# Mutational analysis of a minibinder against a DUF4864 domain-containing protein

The starting design is a helical minibinder of 89 residues, modelled with a loop and two helices lying against its target, a DUF4864 domain-containing protein.

Target sequence: MVGVIQKQLDAFQGDRAAEAFGYASPGIQQMFGTPDNFLAMVRQGYAPVYRPRSVDFRELVTREGRIVQKVLFVGPDGVPVIAEYFMQRQPDGSWRIDGCRLDRSGDESA

Starting design: SPPEEALRELEEVIREFLRIIDKYGGILGLAGQDPEDVRRVMELMRRLKELMKRVSREEALRIVEEVQREEGISDQSAAIARAMVLIAQ

Computed backbone of the complex, before any changes:
């Protein structure tokens, strides 16, 4: 699972949209339609994933029956954020990323 | 008038889209959650594409900003909505 996430992060570094899109689950692929649409969304809404200053793979957990890989990112602004990667095993036994939730910077609500 | 109706519908679409994705910490947090919310978001994305044929990019982006302020939407979710507006063109 770490390998799939690392490969997608590497693809973002090189703006290799088709490669990065290929690591997303079929559901995510259907939602965005094209690799370019997916990459455009990631660039705008997921800056710590798109251009991390650092990546620290944390625990692998089960959450609500789903396998979740936690990753600590430090994004371009130097602010740390925890990402929860929802992993999906494919029929051929390979893994794809079925979701990514960023812990909002406000662990404390305003 | 038709432009006013399109803008009203666009605001409704953007508002509901933002309310849903912000609940999940962004659009990629949605997968595998409530199937009804997934279906609704995909429908809203299709409707956005149709509406963007009739409204300007500037008007749509202004609506995102207004809804963000009114609803207290996160910067992340607002950025995602802006990306969706640009993609829909």
């Amino acid at each position: 699972m770490v390998g799939v996430i690392q490969k997608q992060l590497d693809a973002f570094q090189g703006d290799r949209a088709a490669e990065a899109f290929g690591y997303a689950s079929p559901g995510i692929q259907q939602m965005f339609g094209t690799p370019d649409n997916f990459l455009a969304m990631v660039r705008q809404g997921y800056a710590p994933v798109y251009r991390p200053r650092s990546v620290d793979f944390r625990e692998l957990v089960t959450r609500e029956g789903r396998i979740v890989q936690k990753v600590l990112f430090v994004g371009p602004d130097g602010v740390p954020v925890i990402a929860e990667y929802f992993m999906q095993r494919q029929p051929d036994g390979s893994w794809r990323i079925d979701g990514c939730r960023l812990d909002r910077s406000g662990d404390e609500s305003a | 008038s038709p432009p006013e109706e399109a803008l009203r519908e666009l605001e409704e679409v953007i508002r509901e889209f933002l309310r849903i994705i912000d609940k999940y910490g962004g659009i990629l947090g949605l997968a595998g959650q409530d199937p009804e919310d997934v279906r609704r978001v995909m429908e809203l994305m299709r409707r956005l594409k149709e509406l963007m044929k009739r409204v300007s990019r500037e008007e749509a982006l202004r609506i995102v900003e207004e809804v963000q302020r009114e609803e207290g939407i996160s910067d992340q979710s607002a950025a995602i909505a802006r990306a969706m507006v640009l993609i829909a063109q």

In the binder's loop, I27 and L28 cover a hydrophobic patch formed by target I28, F32, M31, M41, Y46 and C100. Their backbones hydrogen-bond to target Y46, and L28 also pairs with the backbone of target C100, a strand residue. From helix 2, binder M42 and M45 meet target M31. Along helix 4, binder Q76, I80, A83, M84 and I87 follow the mostly helical target segment from N37 to Y46.

All structures and binding outcomes here are computed predictions, with no affinity measurements behind them. Mutations always refer to the binder.

## 1. A31M+Q33R+E36R

This combination is predicted to be helpful, and all three mutations are carried forward. In the loop, binder A31 touches target D98 and hydrogen-bonds through its backbone to target R66. Methionine keeps these contacts and extends to target G27, I28 and M31, plausibly burying more nonpolar surface. Binder R33 brings a like charge near target R66, and binder position 36 in helix 2 stays off the interface. The methionine is the likeliest contributor, although it is not tested alone.

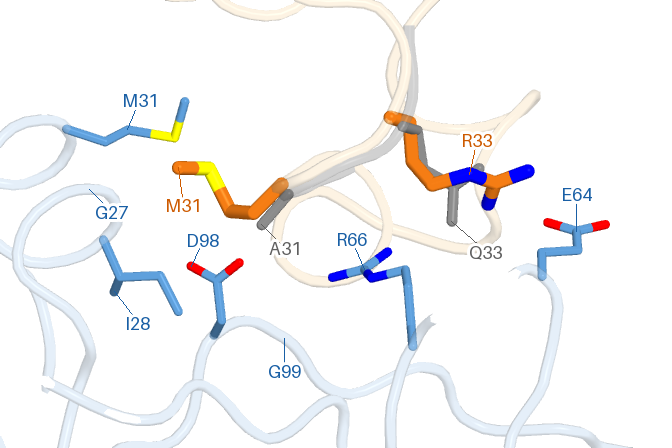
A31M and Q33R near target G27, I28, M31, R66 and D98, with old side chains gray, new ones orange and target residues blue. These views use one predicted model apiece and draw its polar contacts as dashes; some don't hold up in repeat predictions, and the text doesn't count them.

## 2. I27Y+G32L+I80M

The calculation strongly disfavors this variant relative to the best design so far, from step 1, and cannot place it reliably. Binder I27 had rested against target M31, F32 and M41, I80 against target Y46, and G32 near target R66 and D98. Bulkier loop residues may not fit, but the new contacts are unknown.

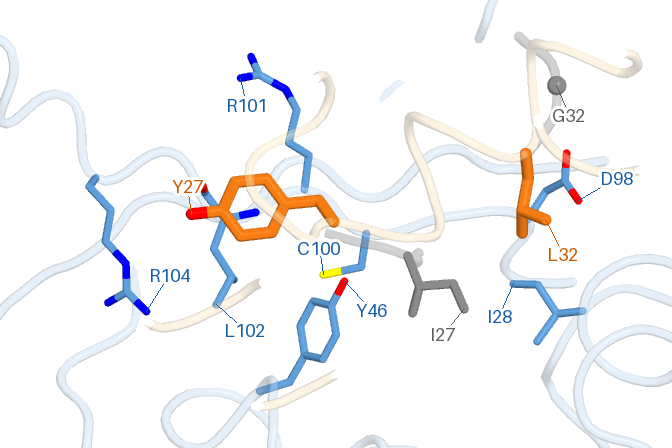
I27Y and G32L, overlaid on the earlier design's pose, with target I28, Y46, D98 and C100.

## 3. R33E+V38M+I80L

The result is expected to be a much weaker binder. Binder E33 replaces a repulsion with a salt bridge to target R66, M38 in helix 2 reaches target M31, and L80 adds target M41 and G45 to its contact with Y46. Although binder M42 loses target Q30, the contacts mostly look improved and do not explain the outcome.

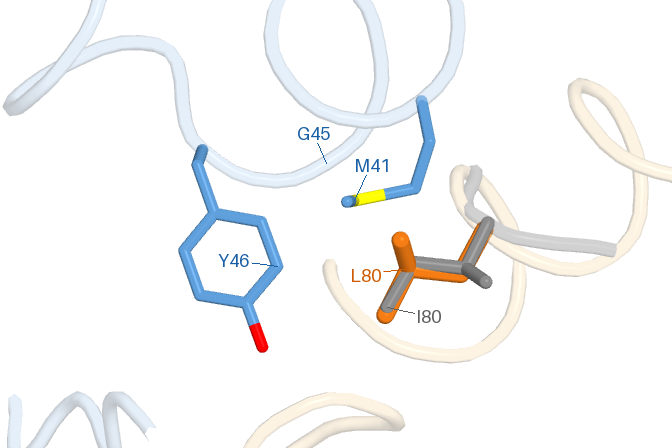
I80L beside target M41, G45 and Y46.

## 4. Y24F+V41I+Q76N

These mutations are predicted to be very harmful. Binder Q76 had hydrogen-bonded to the backbone of target G45, which asparagine, one methylene shorter, only grazes. Binder positions 24 and 41 stay marginal, while binder M31 loses its backbone bond to target R66. Insufficient reach at position 76 may be part of the cost.

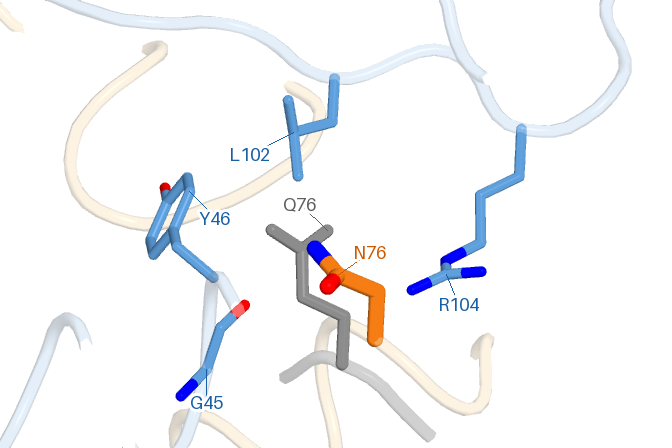
Q76N with target G45, Y46, L102 and R104.

## 5. I27K+M31L+Q76H

A far weaker binder is expected, and its placement is uncertain. Lysine introduces a charge where binder I27 met the hydrophobic patch, probably a poor match. The other mutations replace the loop methionine lying against target I28 and the glutamine bonded to target G45, so the blame cannot be divided.

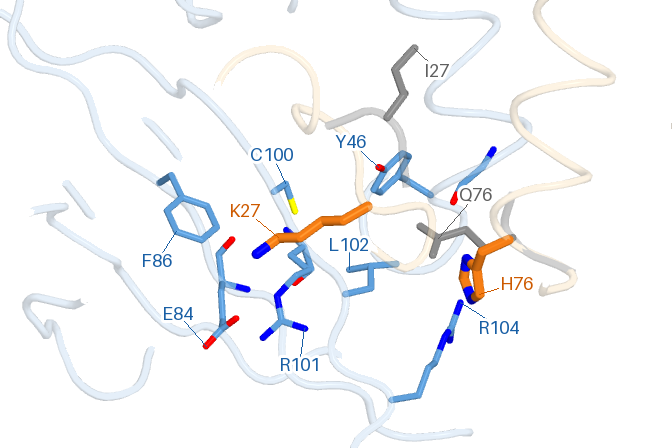
I27K and Q76H, superposed on the earlier design's pose, with target G45, Y46, C100 and L102.

## 6. G29W+M31K+I87T

This set is heavily disfavored by the calculation. Where the loop glycine made only slight contact, binder W29 spreads over target E84, F86, C100 and R101. Binder K31 forms a salt bridge with target D98 but leaves target M31, and T87 retains little of isoleucine's contact with target N37 and A40. The gains may not repay the lost nonpolar packing or glycine's backbone freedom.

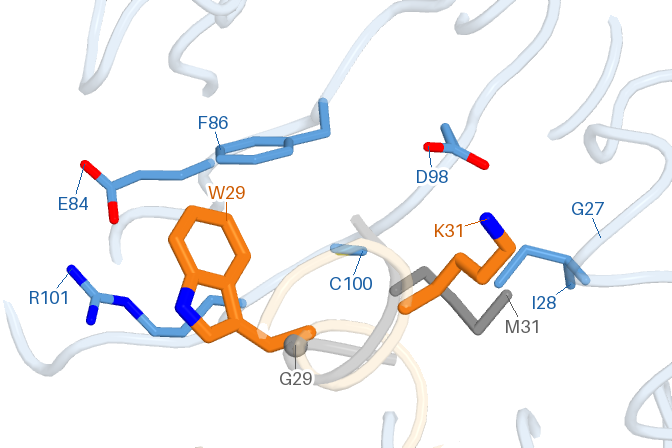
M31K and G29W among target I28, E84, F86, D98 and R101.

## 7. Y24A+I27E+M31D

The change is predicted to be highly harmful, and no dependable complex emerges. Binder Y24 had only brushed target R101, but binder I27 and M31 both covered nonpolar surface. Carboxylates are costly to bury, and aspartate at position 31 might also be repelled by target D98.

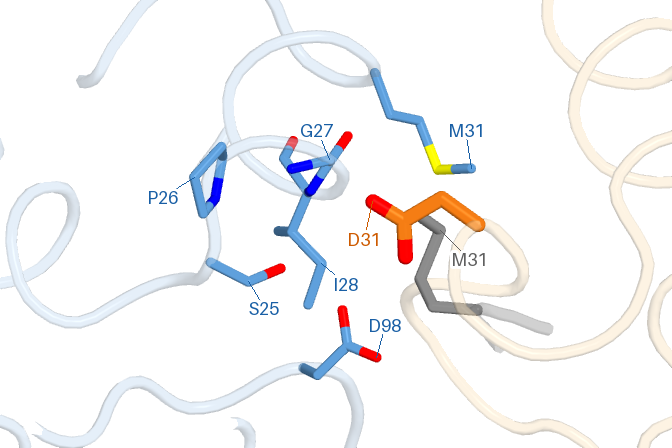
M31D with target G27, I28, M31 and D98.

## 8. L28V+M31H+M42E

This variant is expected to bind much more weakly. The shorter binder V28 still touches target I28 and F32 but loses target M41, Y46 and C100, along with its backbone hydrogen bonds. Binder H31 withdraws from target G27, I28 and M31, and E42 gives up methionine's contact with target Q30 and M31. The loop and helix 2 appear to loosen together.

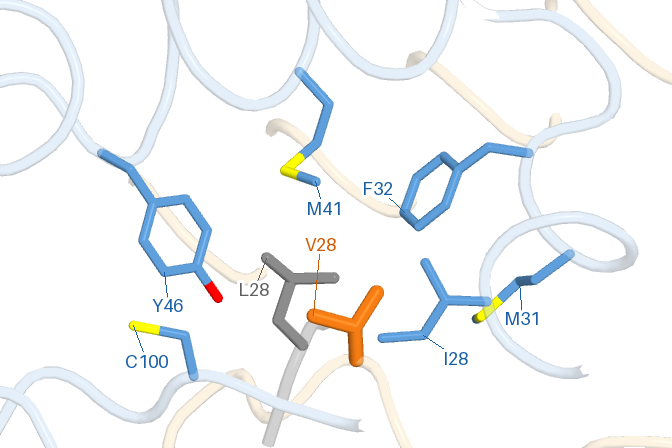
L28V with target I28, F32, M41, Y46 and C100.

## 9. L7E+A79D+L86D

The calculation favors this variant, which becomes the best design so far, adding these mutations to those of step 1. Binder position 7 in helix 1 is away from the interface. In helix 4, binder D79 skims target Q44 and G45 as alanine did, and D86 comes just within reach of target Q44. Binder Q76 loses packing against target G45 but keeps its hydrogen bond. The contacts do not account for the gain, though acidic side chains may suit these peripheral sites better than nonpolar ones.

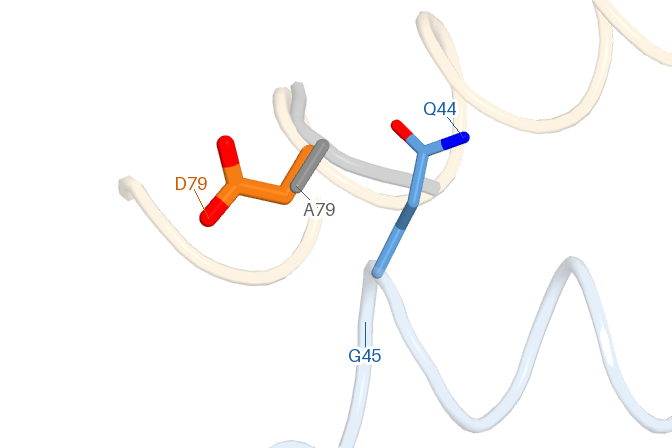
A79D next to target Q44 and G45.

## 10. L28V+G32I+I87L

Against the step 9 design, this set is predicted to be very harmful, leaving no trustworthy binding geometry. It shortens binder L28 in the hydrophobic patch, adds bulk at binder G32 near target R66 and D98, and reshapes the side chain facing target N37 and A40. The shared L28V suggests a common cause with step 8, without proving one.

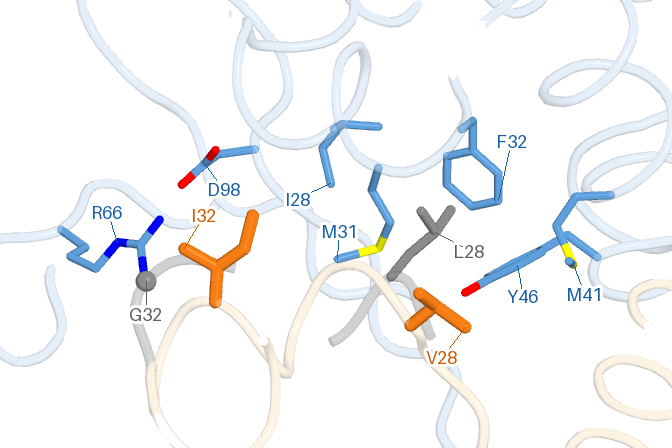
L28V and G32I with target I28, F32, Y46, R66 and D98.

## 11. I21T+L61Y+M84A

A weaker binder is expected. Binder positions 21 and 61 make no lasting target contact before or after. In helix 4, binder M84 had lain against target F32 and M41, whereas alanine scarcely reaches M41. Binder I80, A83 and I87 pick up target M41, perhaps compensating in part, but binder L28 loses it and binder M45 loses target M31.

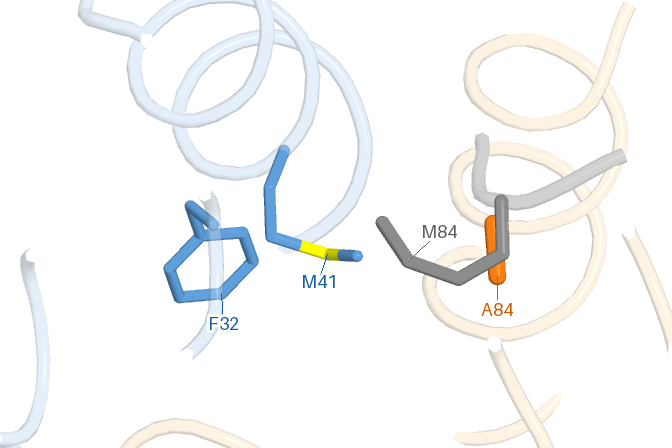
M84A opposite target F32 and M41.

## 12. M31A+R33S+D79A

These mutations are disfavored by the calculation. Binder A31 keeps the backbone bond to target R66 but none of methionine's packing. Binder S33 leaves the interface, and A79 remains marginal. The result fits a useful role for methionine at position 31, although two other earlier changes are removed with it.

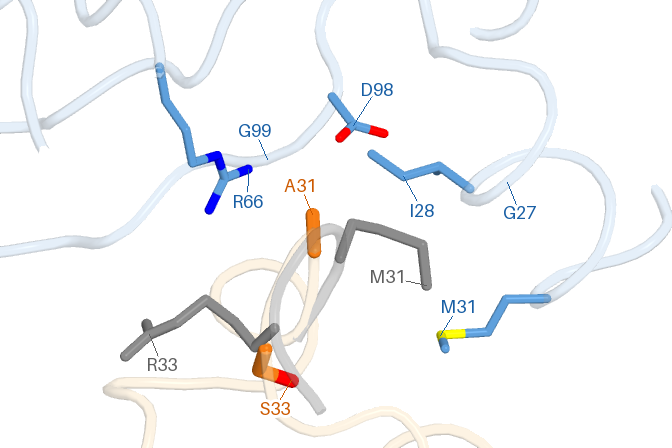
M31A and R33S near target I28, M31, R66 and D98.

## 13. M31N+R33F+Q76L

The calculation strongly disfavors this combination. Binder N31 hydrogen-bonds to target R66 and touches target F86 and D98, but abandons target G27, I28 and M31. Binder F33 finds no stable partner, and the L76 side chain cannot hydrogen-bond to target G45. Binder L28 and M84 also lose target I28 and F32, respectively, suggesting that the disturbance spreads into the hydrophobic patch.

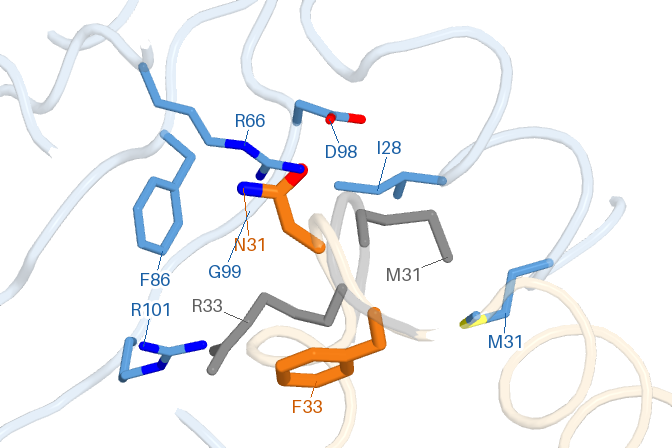
M31N and R33F with target I28, R66, F86 and D98.

## 14. Q76E+D79E+I80A

This helix 4 variant is expected to be a far weaker binder. Binder E76 trades the bond to target G45 for a salt bridge with target R104, and E79 gains a hydrogen bond to target Q44. Binder A80 touches target M41 instead of Y46, while binder L28 loses target I28 and M41. The new polar contacts apparently cannot replace what is given up.

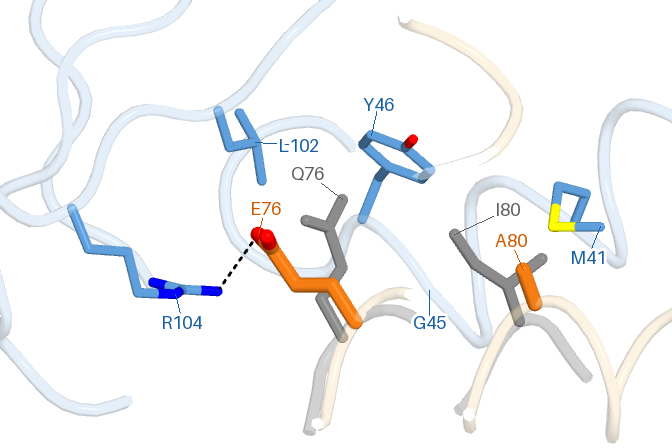
Q76E and I80A with target M41, G45, Y46 and R104.

## 15. L30F+M31Y+D86A

Together these mutations are predicted to be severely harmful. In the loop, binder F30 presses on target M31 more than leucine did. Binder Y31 retains methionine's packing partners but loses the backbone bond to target R66, and A86 drops the faint contact with target Q44. Adjacent aromatic rings may displace the loop, though the contact changes are small for so large an effect.

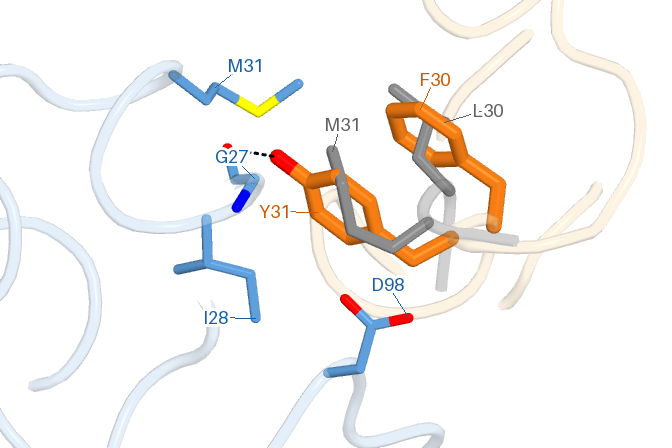
M31Y and L30F beside target G27, I28, M31 and D98.

## 16. L28K+M31L+D86H

Much weaker binding is expected, and the model settles on no reliable arrangement. Lysine puts a charge where binder L28 sat among target I28, F32, M41, Y46 and C100, a likely source of the loss. Replacing the loop methionine and the peripheral binder D86 may also contribute.

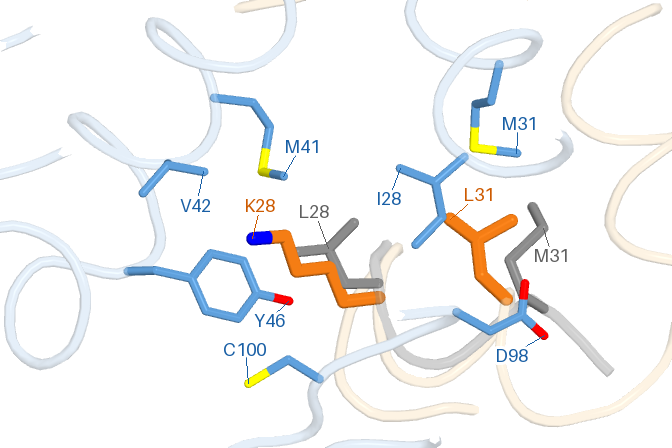
L28K and M31L with target I28, M31, M41, Y46 and C100.

## 17. G29A+A83V+I87Y

The variant is sharply disfavored by the calculation. Each larger side chain gains contact: binder A29 with target R101, V83 with target A40 and M41, and Y87 with target D36. However, binder M31 loses target D98 and binder I80 loses target Y46. The extra bulk may shift the binder out of its earlier fit.

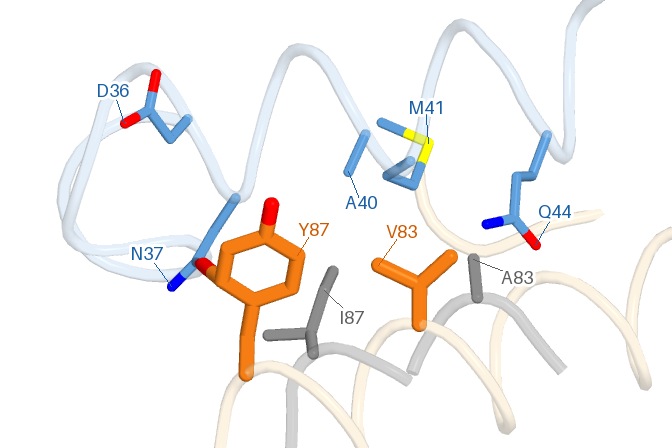
A83V and I87Y along target D36, N37, A40, M41 and Q44.

## 18. L30V+V41L+Q76L

This set is predicted to be very harmful. Binder V30 loses a light touch on target M31, while L41 remains as marginal as valine was. Binder L76 lies against target L102 in place of glutamine's hydrogen bond to target G45. As in steps 4, 13 and 14, losing that bond is a plausible cause.

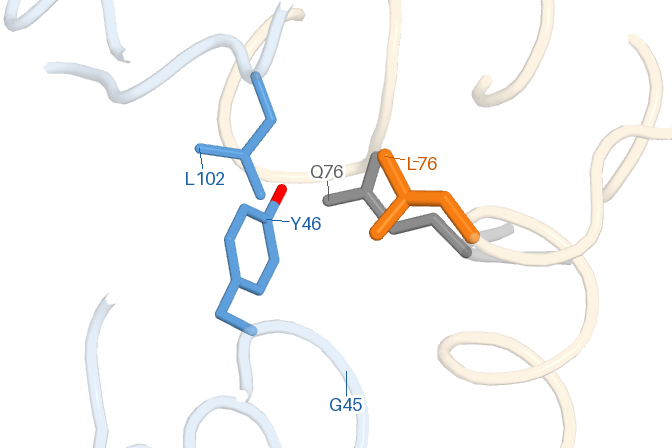
Q76L near target G45, Y46 and L102.

## The final design

The best design overall comes from step 9 and carries L7E+A31M+Q33R+E36R+A79D+L86D. It is expected to be a much stronger binder than the starting design, and its interface is predicted with confidence.

Final sequence: SPPEEAERELEEVIREFLRIIDKYGGILGLMGRDPRDVRRVMELMRRLKELMKRVSREEALRIVEEVQREEGISDQSADIARAMVDIAQ

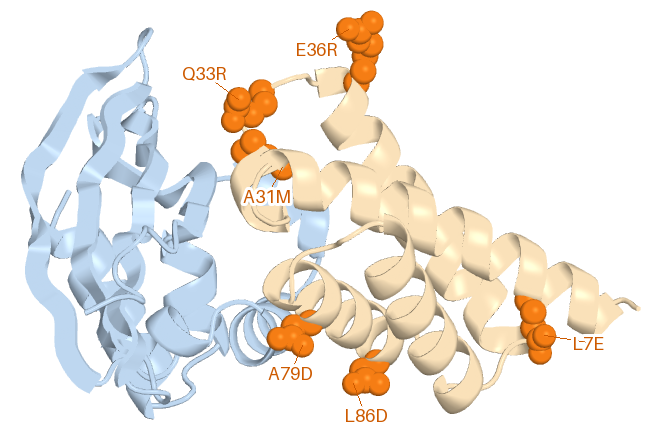
The whole final complex, with the target pale blue, the binder pale orange and side chains that differ from the start as orange spheres.

## What this target wants from a binder

The predictions favor a binder loop that lays aliphatic side chains, I27 and L28, on the target's hydrophobic patch while its backbone hydrogen-bonds to target Y46 and C100. They also favor a long, flexible methionine at binder position 31, reaching target G27, I28 and M31. Variants with charges at these three positions, a shorter residue at 28, or side chains in place of binder G29 and G32 all fare poorly.

Around the loop, the favored design keeps binder M42 and M45 against target M31. On helix 4, it uses Q76 to hydrogen-bond to the backbone of target G45, nonpolar I80 against target Y46, small A83 beside target Q44, M84 against target F32 and M41, and I87 against target N37 and A40. Acidic residues are accommodated at the peripheral binder positions 79 and 86.

The predictions argue against trading this fit for extra bulk or new salt bridges, since several variants gain such contacts and are still strongly disfavored. Because every step combines mutations, the preference at any single position remains an inference.